# A helical minibinder against RadC

The target is the DNA repair protein RadC from Bacteroidota, or possibly one domain of it: MKPREKFVSCGPESLSDQELLAILIGSGTAGLSAHQIAAGLLDYTSGSLARIAAMSPGELCSVKGIGQATAIEIGACFEIARRAARETNESPVIRTAQDVFTALEPEMRHLDHEEFWVLHLAPSGKILMRQRVSQGGFSAAAIDQRMIFRRAYALGSEAIILCHNHPSGSLSVSPQDIRATQEIHSACRLLGFRLADHVIFVPGGYISLAERGLL

The starting design is a minibinder of 71 residues: MTHSEAIKRIARYPGRAFAREHGVDEEEMYNAFVEALSKVPGEGEATDEQMNALIDAALRENEVLKRRLAQ

Modelled complex:
């Protein structure tokens, strides 16, 4: 399947780095396909997208098949990505569960599986970090509380917010979720961190355990 | 932070929290947590593994102290 067709039918997450770069490169040259040019660019950077993002247009042009126009397009793409990342890292002040939803919904909305994240907050309520703790969801077997608290000590967190998603759209809060929340809450009280909320994300909405009196 | 700084930082609140919850002397509880954490080996900058061990030790000491009060 060609990369553009795969993008539409299977989603962008299904594409390799080479396929994504080939889309960006577009047309090849007389002697090299866009796919081959993308392979050359990845070889030049030992497979590192971060190294590609750091290349100047002049450096990009040193890769066979990349002319000035294509180099500028690649450079512009990574500059847009850096600006978008800076906007995401802008630190809104968290005061309500709606603020948590707004801050993290872009990360959650396209997941087809459960993930567990922790927001680390300053005393002001500013987000210090958005920590992905597990790509296997919110379960006692998948959660190592020490990962949370090591990071909280390093950041100087005043509070944390637990976040996970239900891709199914289920608005149910299981007894397991409640127990795991209480275990983390007890550790927070002991270690001197405030557990401000646990927010469960669904498509188009959320549940706050604090709002439901379940913290 | 250094290993010794981490001991003090991690011990700072558990003694206070335990003392408040159980109505016991705060300074004695802080010293109990510092003593328990000091058994975790380490020097220099605290590694992730050392921080894990210190966190585990604090959680464990809380349970030990609760058991002693129940006797």
């Amino acid at each position: 399947m060609k990369p553009r067709e795969k993008f539409v039918s299977c989603g962008p997450e299904s594409l390799s780095d080479q396929e994504l770069l080939a889309i960006l490169i577009g047309s090849g040259t007389a002697g090299l396909s866009a796919h081959q040019i993308a392979a050359g660019l990845l070889d030049y950077t030992s497979g590192s997208l971060a190294r590609i993002a750091a290349m100047s247009p002049g450096e990009l042009c040193s890769v066979k098949g990349i002319g000035q126009a294509t180099a500028i397009e690649i450079g512009a793409c990574f500059e847009i990505a850096r600006r978008a990342a800076r906007e995401t890292n802008e630190s809104p002040v968290i005061r309500t569960a709606q603020d948590v939803f707004t801050a993290l919904e872009p990360e959650m909305r396209h997941l087809d599986h459960e993930e567990f994240w922790v927001l680390h907050l300053a005393p002001s309520g500013k987000i210090l970090m958005r920590q992905r703790v597990s790509q296997g969801g919110f379960s006692a077997a998948a959660i190592d509380q020490r990962m949370i608290f090591r990071r909280a000590y390093a950041l100087g967190s005043e509070a944390i917010i637990l976040c996970h998603n239900h891709p199914s759209g289920s608005l149910s809060v299981s007894p397991q979720d409640i127990r795991a929340t209480q275990e983390i809450h007890s550790a927070c009280r002991l270690l001197g961190f405030r557990l401000a909320d646990h927010v469960i994300f669904v498509p188009g909405g959320y549940i706050s355990l604090a709002e439901r009196g379940l913290l | 932070m250094t290993h010794s700084e981490a001991i003090k930082r991690i011990a700072r609140y558990p003694g206070r929290a335990f003392a408040r919850e159980h109505g016991v002397d705060e300074e004695e509880m802080y010293n109990a947590f510092v003593e328990a954490l000091s058994k975790v080996p380490g020097e220099g900058e605290a590694t992730d593994e050392q921080m894990n061990a210190l966190i585990d030790a604090a959680l464990r000491e809380n349970e030990v102290l609760k058991r002693r009060l129940a006797q």

The site on RadC spans two helices and their adjoining loops. One helix presents Arg146, Phe149, Arg150 and Tyr153, and the other Ala187, Leu190 and Leu191. The binder meets them with its N-terminus and its first and third helices.

All structures and outcomes here are model predictions, untested by experiment. Each step makes one mutation in the baseline, the best design up to that point.

## The first helix and the face opposite Arg150

If we mutate the binder's Arg20 to Glu, the prediction is steady binding. Neither side chain keeps a contact with RadC, which probably explains why reversing the charge on this part of the first helix matters so little. The starting design remains the baseline.

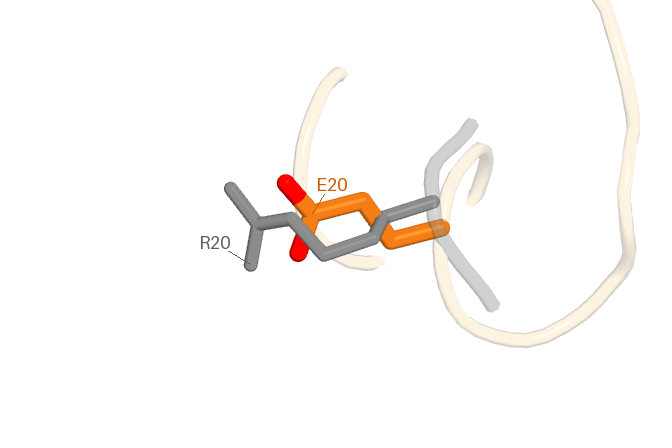
Arg20 to Glu, with the old side chain gray and the new one orange; target residues are blue in the close-ups, but none is near enough to appear here. Each close-up shows one of several predicted models, with close polar atoms joined by dashes; the text goes by what most predictions agree on, which may be fewer bonds.

Carrying Ile10 to Leu, the design is expected to be a far weaker binder than the baseline. Both isomers lie against the target's Tyr153. With leucine, however, the binder's Met1 leaves that ring, Arg9 loses its hydrogen bond to the Tyr153 backbone, and Asn52 no longer nestles against the target's Arg150. Moving a branch along the side chain seems enough to disturb a close fit, and Ile10 stays.

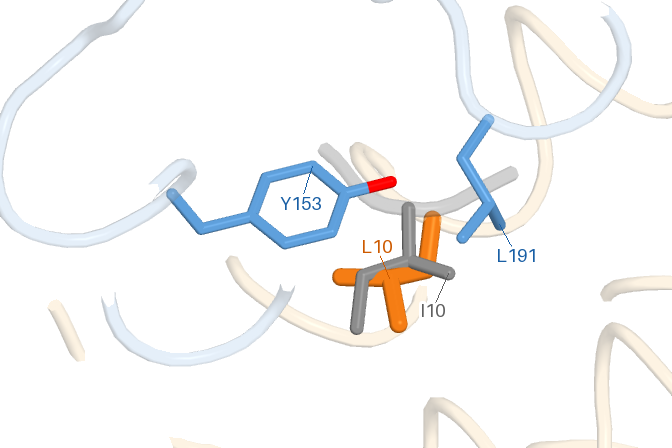
Ile10 to Leu, with the target's Tyr153 and Leu191.

According to the model, Asn52 to Asp, in the third helix, likely has no effect on binding. Asparagine lies against the target's Arg146 and Arg150 and hydrogen-bonds to the latter. Aspartate touches both and forms a salt bridge with Arg150. A charge is costly to withdraw from water, which may offset the added attraction. The baseline keeps Asn52.

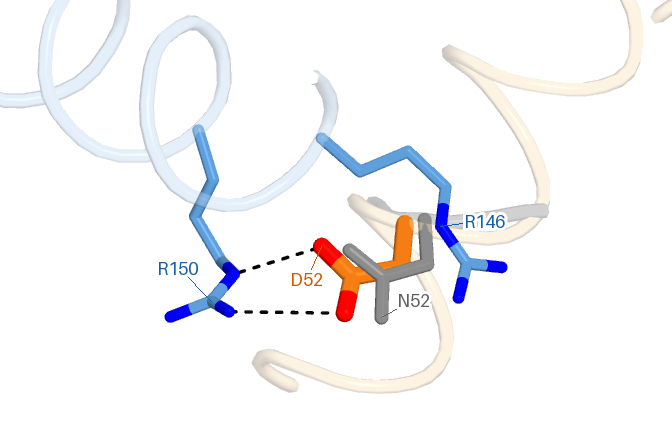
Asn52 to Asp, with the target's Arg146 and Arg150.

For the Met51 to Ala variant, the modelled interface binds far worse. Methionine in this third-helix position reaches the target's Arg150 and Tyr153, whereas alanine reaches only Arg150. The binder's Met1 also loses Tyr153. The long side chain may fill space that supports its neighbors around the ring, and it is retained.

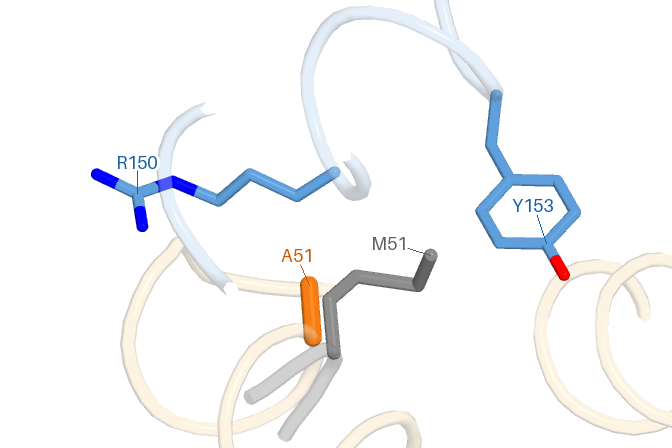
Met51 to Ala, with the target's Arg150 and Tyr153.

## The rim and the polar contacts

With Ala17 to Leu in the first helix, we can expect steady binding. Alanine only grazes the target's Arg189 and Leu190. Leucine settles against Leu190, and the binder's Glu21 gains a salt bridge to Arg189. These additions bring no net benefit, perhaps because they lie at the edge of the site, and the mutation is set aside.

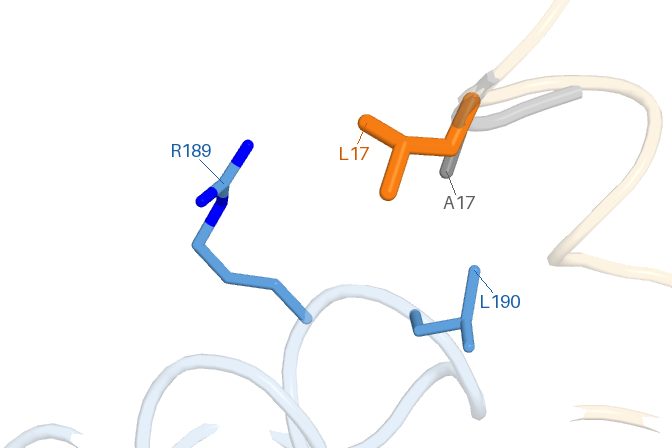
Ala17 to Leu, with the target's Arg189 and Leu190.

Carrying Asn52 to Tyr, the binder is predicted to be no different from the baseline. The hydrogen bond to the target's Arg150 disappears, but the ring lies against Arg146, Met147 and Arg150. Aromatic faces pair well with arginine, so broader contact may make up for the lost bond. Asparagine stays.

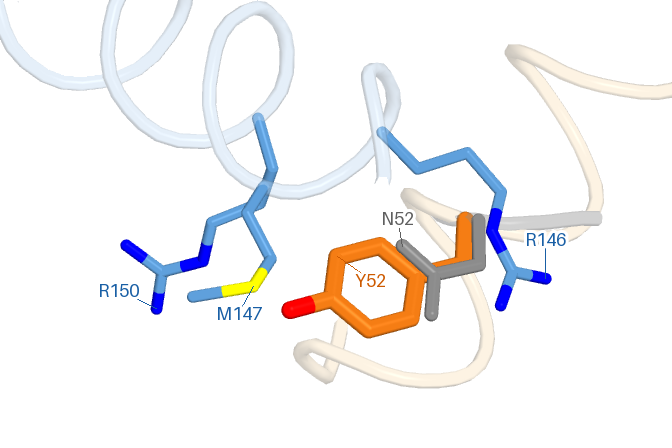
Asn52 to Tyr, with the target's Arg146, Met147 and Arg150.

The model suggests that Ala17 to Met leaves binding essentially unchanged. Like alanine, methionine only brushes the target's Arg189 and Leu190. Together with the leucine result, this suggests that position 17 has room for bulk but little use for it. Ala17 remains.

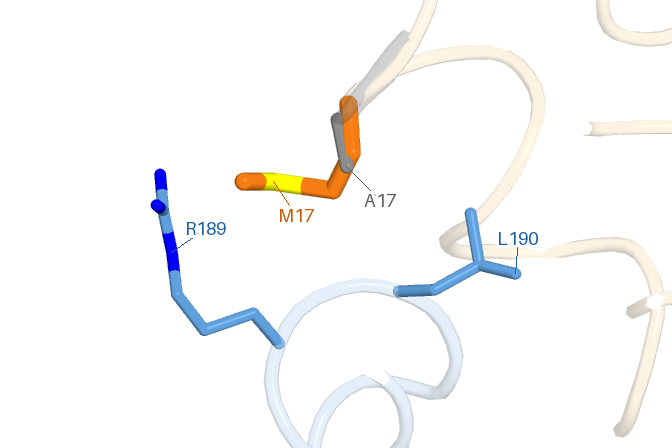
Ala17 to Met, with the target's Arg189 and Leu190.

For the Arg9 to Val variant, predicted binding is far worse. Arginine extends from the first helix to lie along the target's Tyr153 and hydrogen-bond to its backbone. With valine, the model cannot place the binder reliably, so there are no new contacts to interpret. A short, nonpolar side chain cannot supply that bond, a plausible cause of the loss. Arg9 is kept.

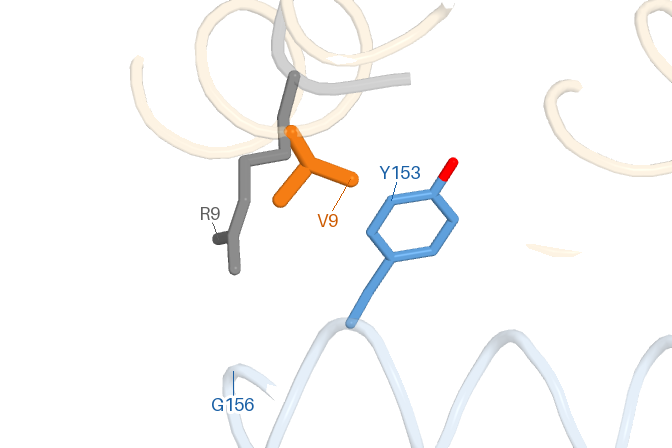
Arg9 to Val, with the target's Tyr153 and Gly156.

## The third helix, from its far end inward

If we introduce Glu63 to Pro, the prediction is tighter binding. Glutamate has no lasting contact with RadC, and proline only skims the target's Leu190. The larger change involves the binder's Tyr13, which leaves Leu191, meets Tyr153 and hydrogen-bonds to the backbone of Gly156 and Ser157. The binder's Pro14 meanwhile eases away from Leu190.

Proline restricts the backbone, so it may act indirectly, adjusting how the binder sits until Tyr13 can reach the loop beyond Tyr153. The Pro63 design becomes the baseline.

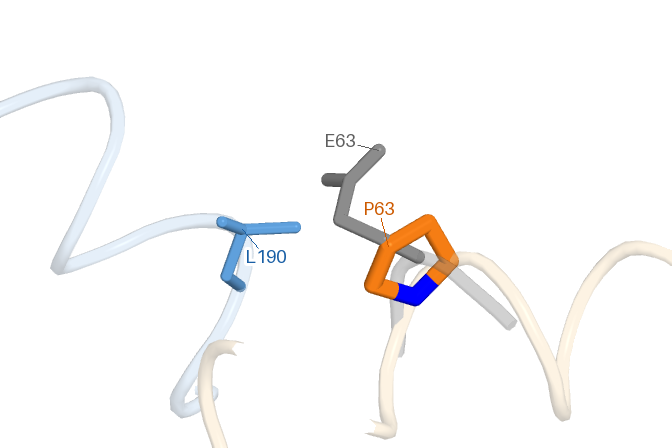
Glu63 to Pro, with the old binder laid onto the new pose and the target's Leu190 shown.

Carrying Lys66 to Ala, the design is probably a weaker binder than this baseline. Lysine, late in the third helix, makes only glancing contact with the target's Arg189, and alanine makes none. Farther away, the binder's Tyr13 loses its hydrogen bonds to Gly156 and Ser157 and its close fit against Ser157. The effect appears indirect, though the contacts do not show how it travels. Lys66 stays.

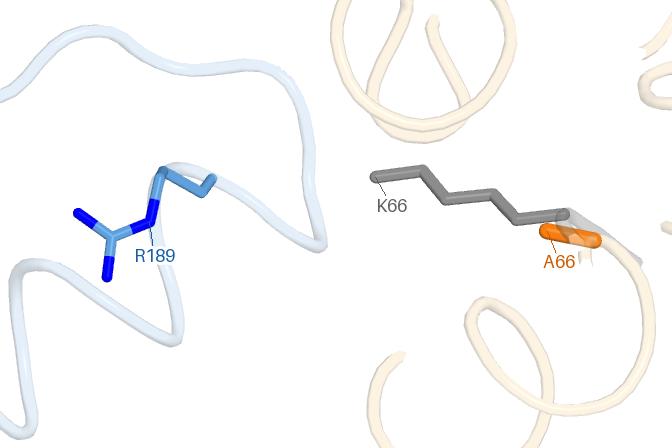
Lys66 to Ala, with the target's Arg189.

By the model's account, Leu59 to Phe likely makes no difference to binding. Leucine covers the target's nonpolar Ala187, Leu190 and Leu191. Phenylalanine covers these and reaches Phe149 too, while the binder's Asp56 loses some contact with Arg146. The patch seems to accept either hydrophobic shape, and leucine is retained.

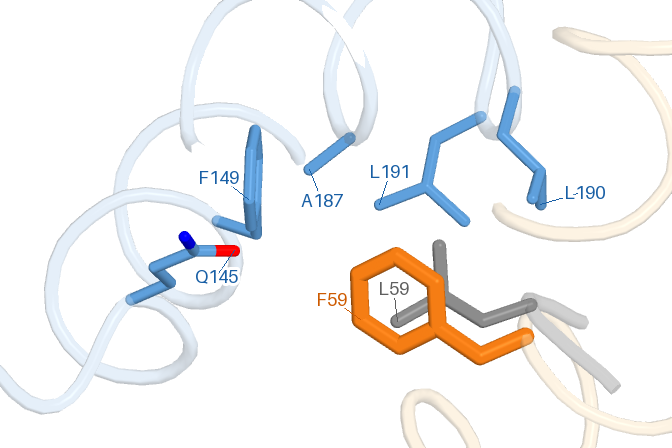
Leu59 to Phe, with the target's Gln145, Phe149, Ala187, Leu190 and Leu191.

For the Asn52 to Ile variant, the computed interface binds far worse. Isoleucine touches the target's Arg146 and Met147 but loses Arg150 altogether. The binder's Met1 and Met51 also part from Tyr153, and Tyr13 draws back from Ser157.

Tyrosine, tried on the earlier baseline, is tolerated without the hydrogen bond, so that bond alone is an unlikely explanation. What Asn, Asp and Tyr share is contact with Arg150, which the nonpolar, β-branched isoleucine appears unsuited to keep. Asn52 remains.

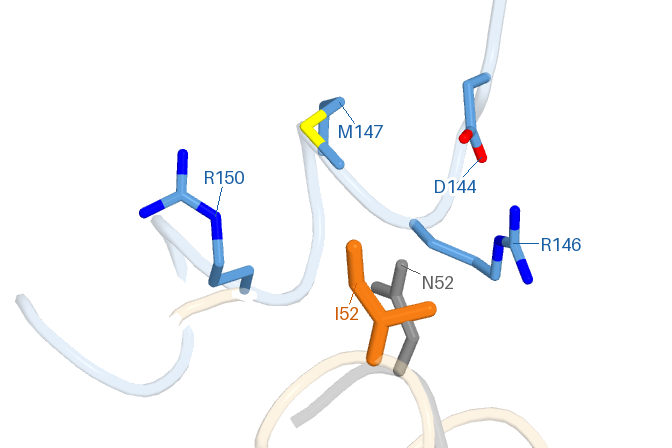
Asn52 to Ile, with the target's Asp144, Arg146, Met147 and Arg150.

With Ala58 to Ser, the model expects steady binding. Both small side chains sit at the fringe of the target's Leu191. The binder's Tyr13 loses its bond to Gly156 and its close fit against Ser157, and Leu59 leaves Ala187. These contacts are evidently not all essential, a reason for caution in explaining the Lys66 result through Tyr13. The baseline keeps alanine.

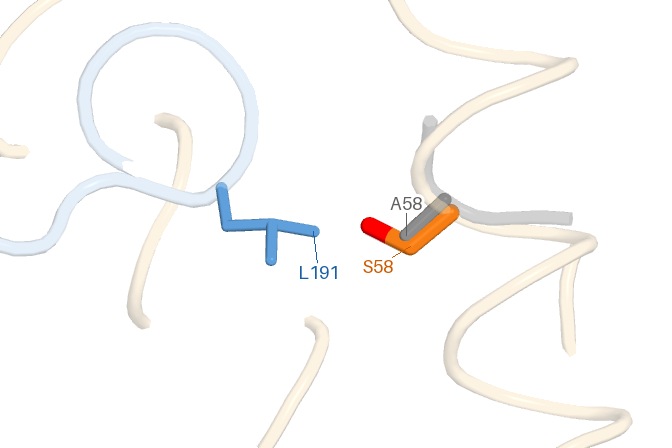
Ala58 to Ser, with the target's Leu191.

## Around Tyr153, Leu191 and Arg150

Carrying Met1 to Ile, the design is predicted to be a far weaker binder than the baseline. From the N-terminal loop, methionine rests on the target's Tyr153 and Ala154. Isoleucine holds no stable contact, and the binder's Tyr13 draws back from Ser157. Both residues are hydrophobic, so methionine's reach and flexibility probably make the difference. Met1 stays.

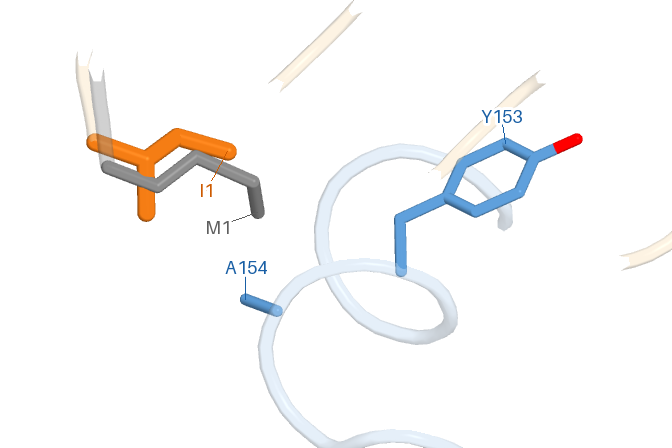
Met1 to Ile, with the target's Tyr153 and Ala154.

From what the model says, Arg9 to Gln likely has no effect on binding. Glutamine, like arginine, lies along the target's Tyr153 and hydrogen-bonds to its backbone. Read alongside valine, this suggests that the position needs a long hydrogen-bond donor and can do without a positive charge. The baseline retains Arg9.

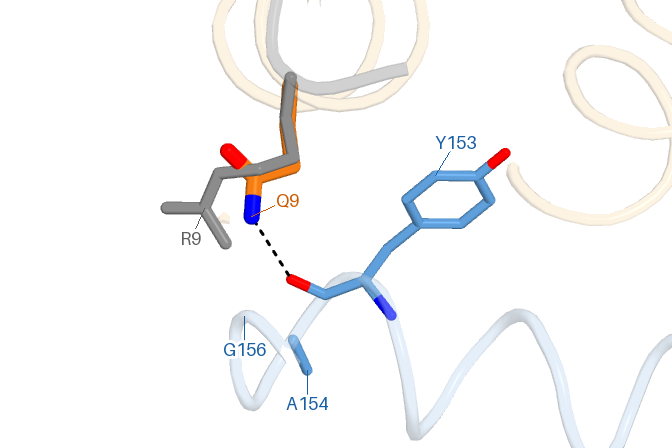
Arg9 to Gln, with the target's Tyr153, Ala154 and Gly156.

For the Pro14 to Val variant, the modelled interface binds better. Proline, in the first helix, only brushes the target's Leu190, Leu191 and Gly192, whereas valine sits firmly against Leu191. The binder's Ile55 also reaches Leu191, and Tyr13 shifts its close contact from Ser157 to Gly156. Met51 gives up Tyr153, and Leu59 gives up Ala187.

Better burial of Leu191 plausibly outweighs these losses, and restoring a backbone NH may also help the helix. The result further suggests that Met51 matters for something besides touching Tyr153. Val14 joins Pro63 in the baseline.

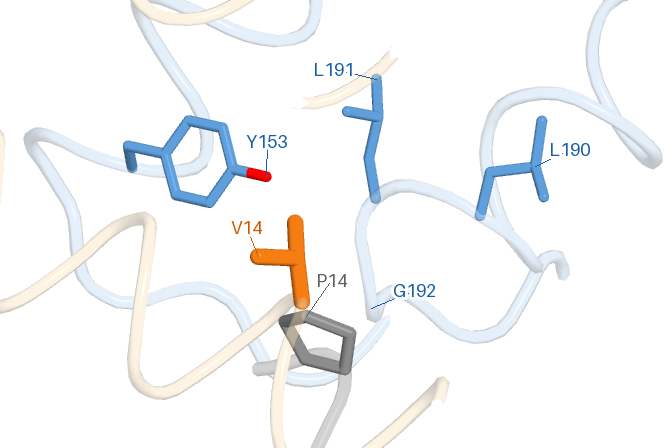
Pro14 to Val, with the target's Tyr153, Leu190, Leu191 and Gly192.

If we introduce Asp48 to Gln in the third helix, the prediction is steady binding. Aspartate lies against the target's Arg150 and forms a salt bridge with it. Glutamine keeps the contact and makes a hydrogen bond instead. As at position 52, a neutral partner seems to serve Arg150 as well as an acidic one. Asp48 is kept.

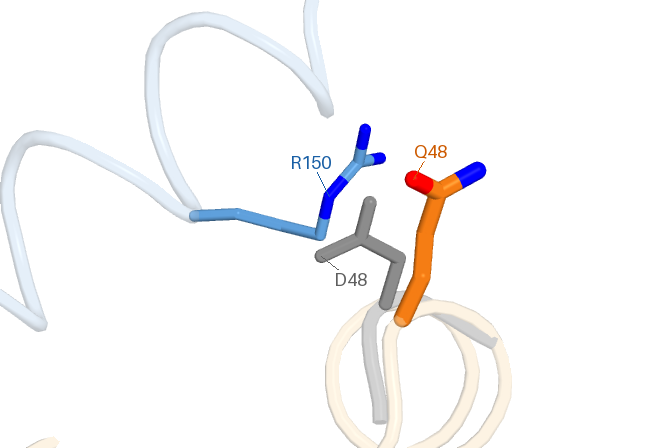
Asp48 to Gln, with the target's Arg150.

## What RadC asks of a binder

The best design carries Glu63 to Pro and Pro14 to Val. It is predicted to bind far better than the starting design, and the model is confident of its interface.

Its sequence is: MTHSEAIKRIARYVGRAFAREHGVDEEEMYNAFVEALSKVPGEGEATDEQMNALIDAALRENPVLKRRLAQ

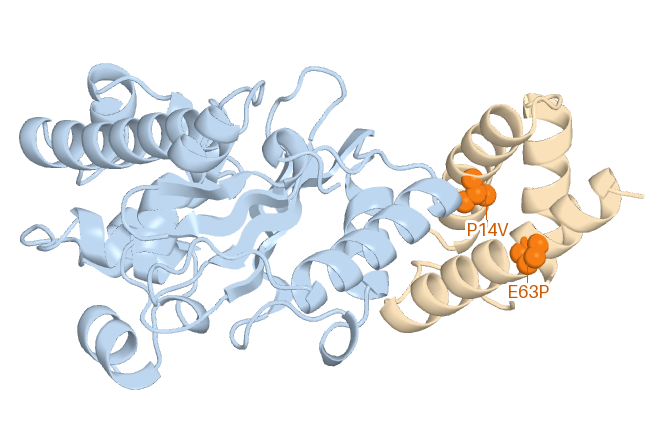
The final complex, with the target pale blue, the binder pale orange and the side chains that differ from the start as orange spheres.

The predictions favor a closely fitted enclosure for the target's Tyr153. The binder supplies it with a flexible Met1, a β-branched Ile10, Tyr13, Ile55 and a long hydrogen-bond donor, Arg or Gln, at position 9. Tyr13 also bonds to the backbone of the target's Gly156 and Ser157, an arrangement that first appears with Pro63.

For the target's Leu190 and Leu191 patch, the predictions favor nonpolar cover: valine at binder position 14, alongside Ile55 and either Leu or Phe at 59. At the target's Arg150, they favor the bulk of Met51 and partners that stay in touch with the arginine, such as Asp or Gln at 48 and Asn, Asp or Tyr at 52. The binder's Asp56 pairs with Arg146, although neither it nor Tyr13 or Ile55 is tested by mutation.

Extra bulk at binder position 17 and charge reversal at 20 bring no predicted gain. The changes to avoid, by these predictions, are shortening Met51 or Lys66 to alanine, placing the β-branched residues tried at positions 1, 9 and 52, and exchanging Ile10 for leucine. Every large predicted loss with a readable interface includes the separation of the binder's Met1 from the target's Tyr153, which makes that contact a useful one to preserve.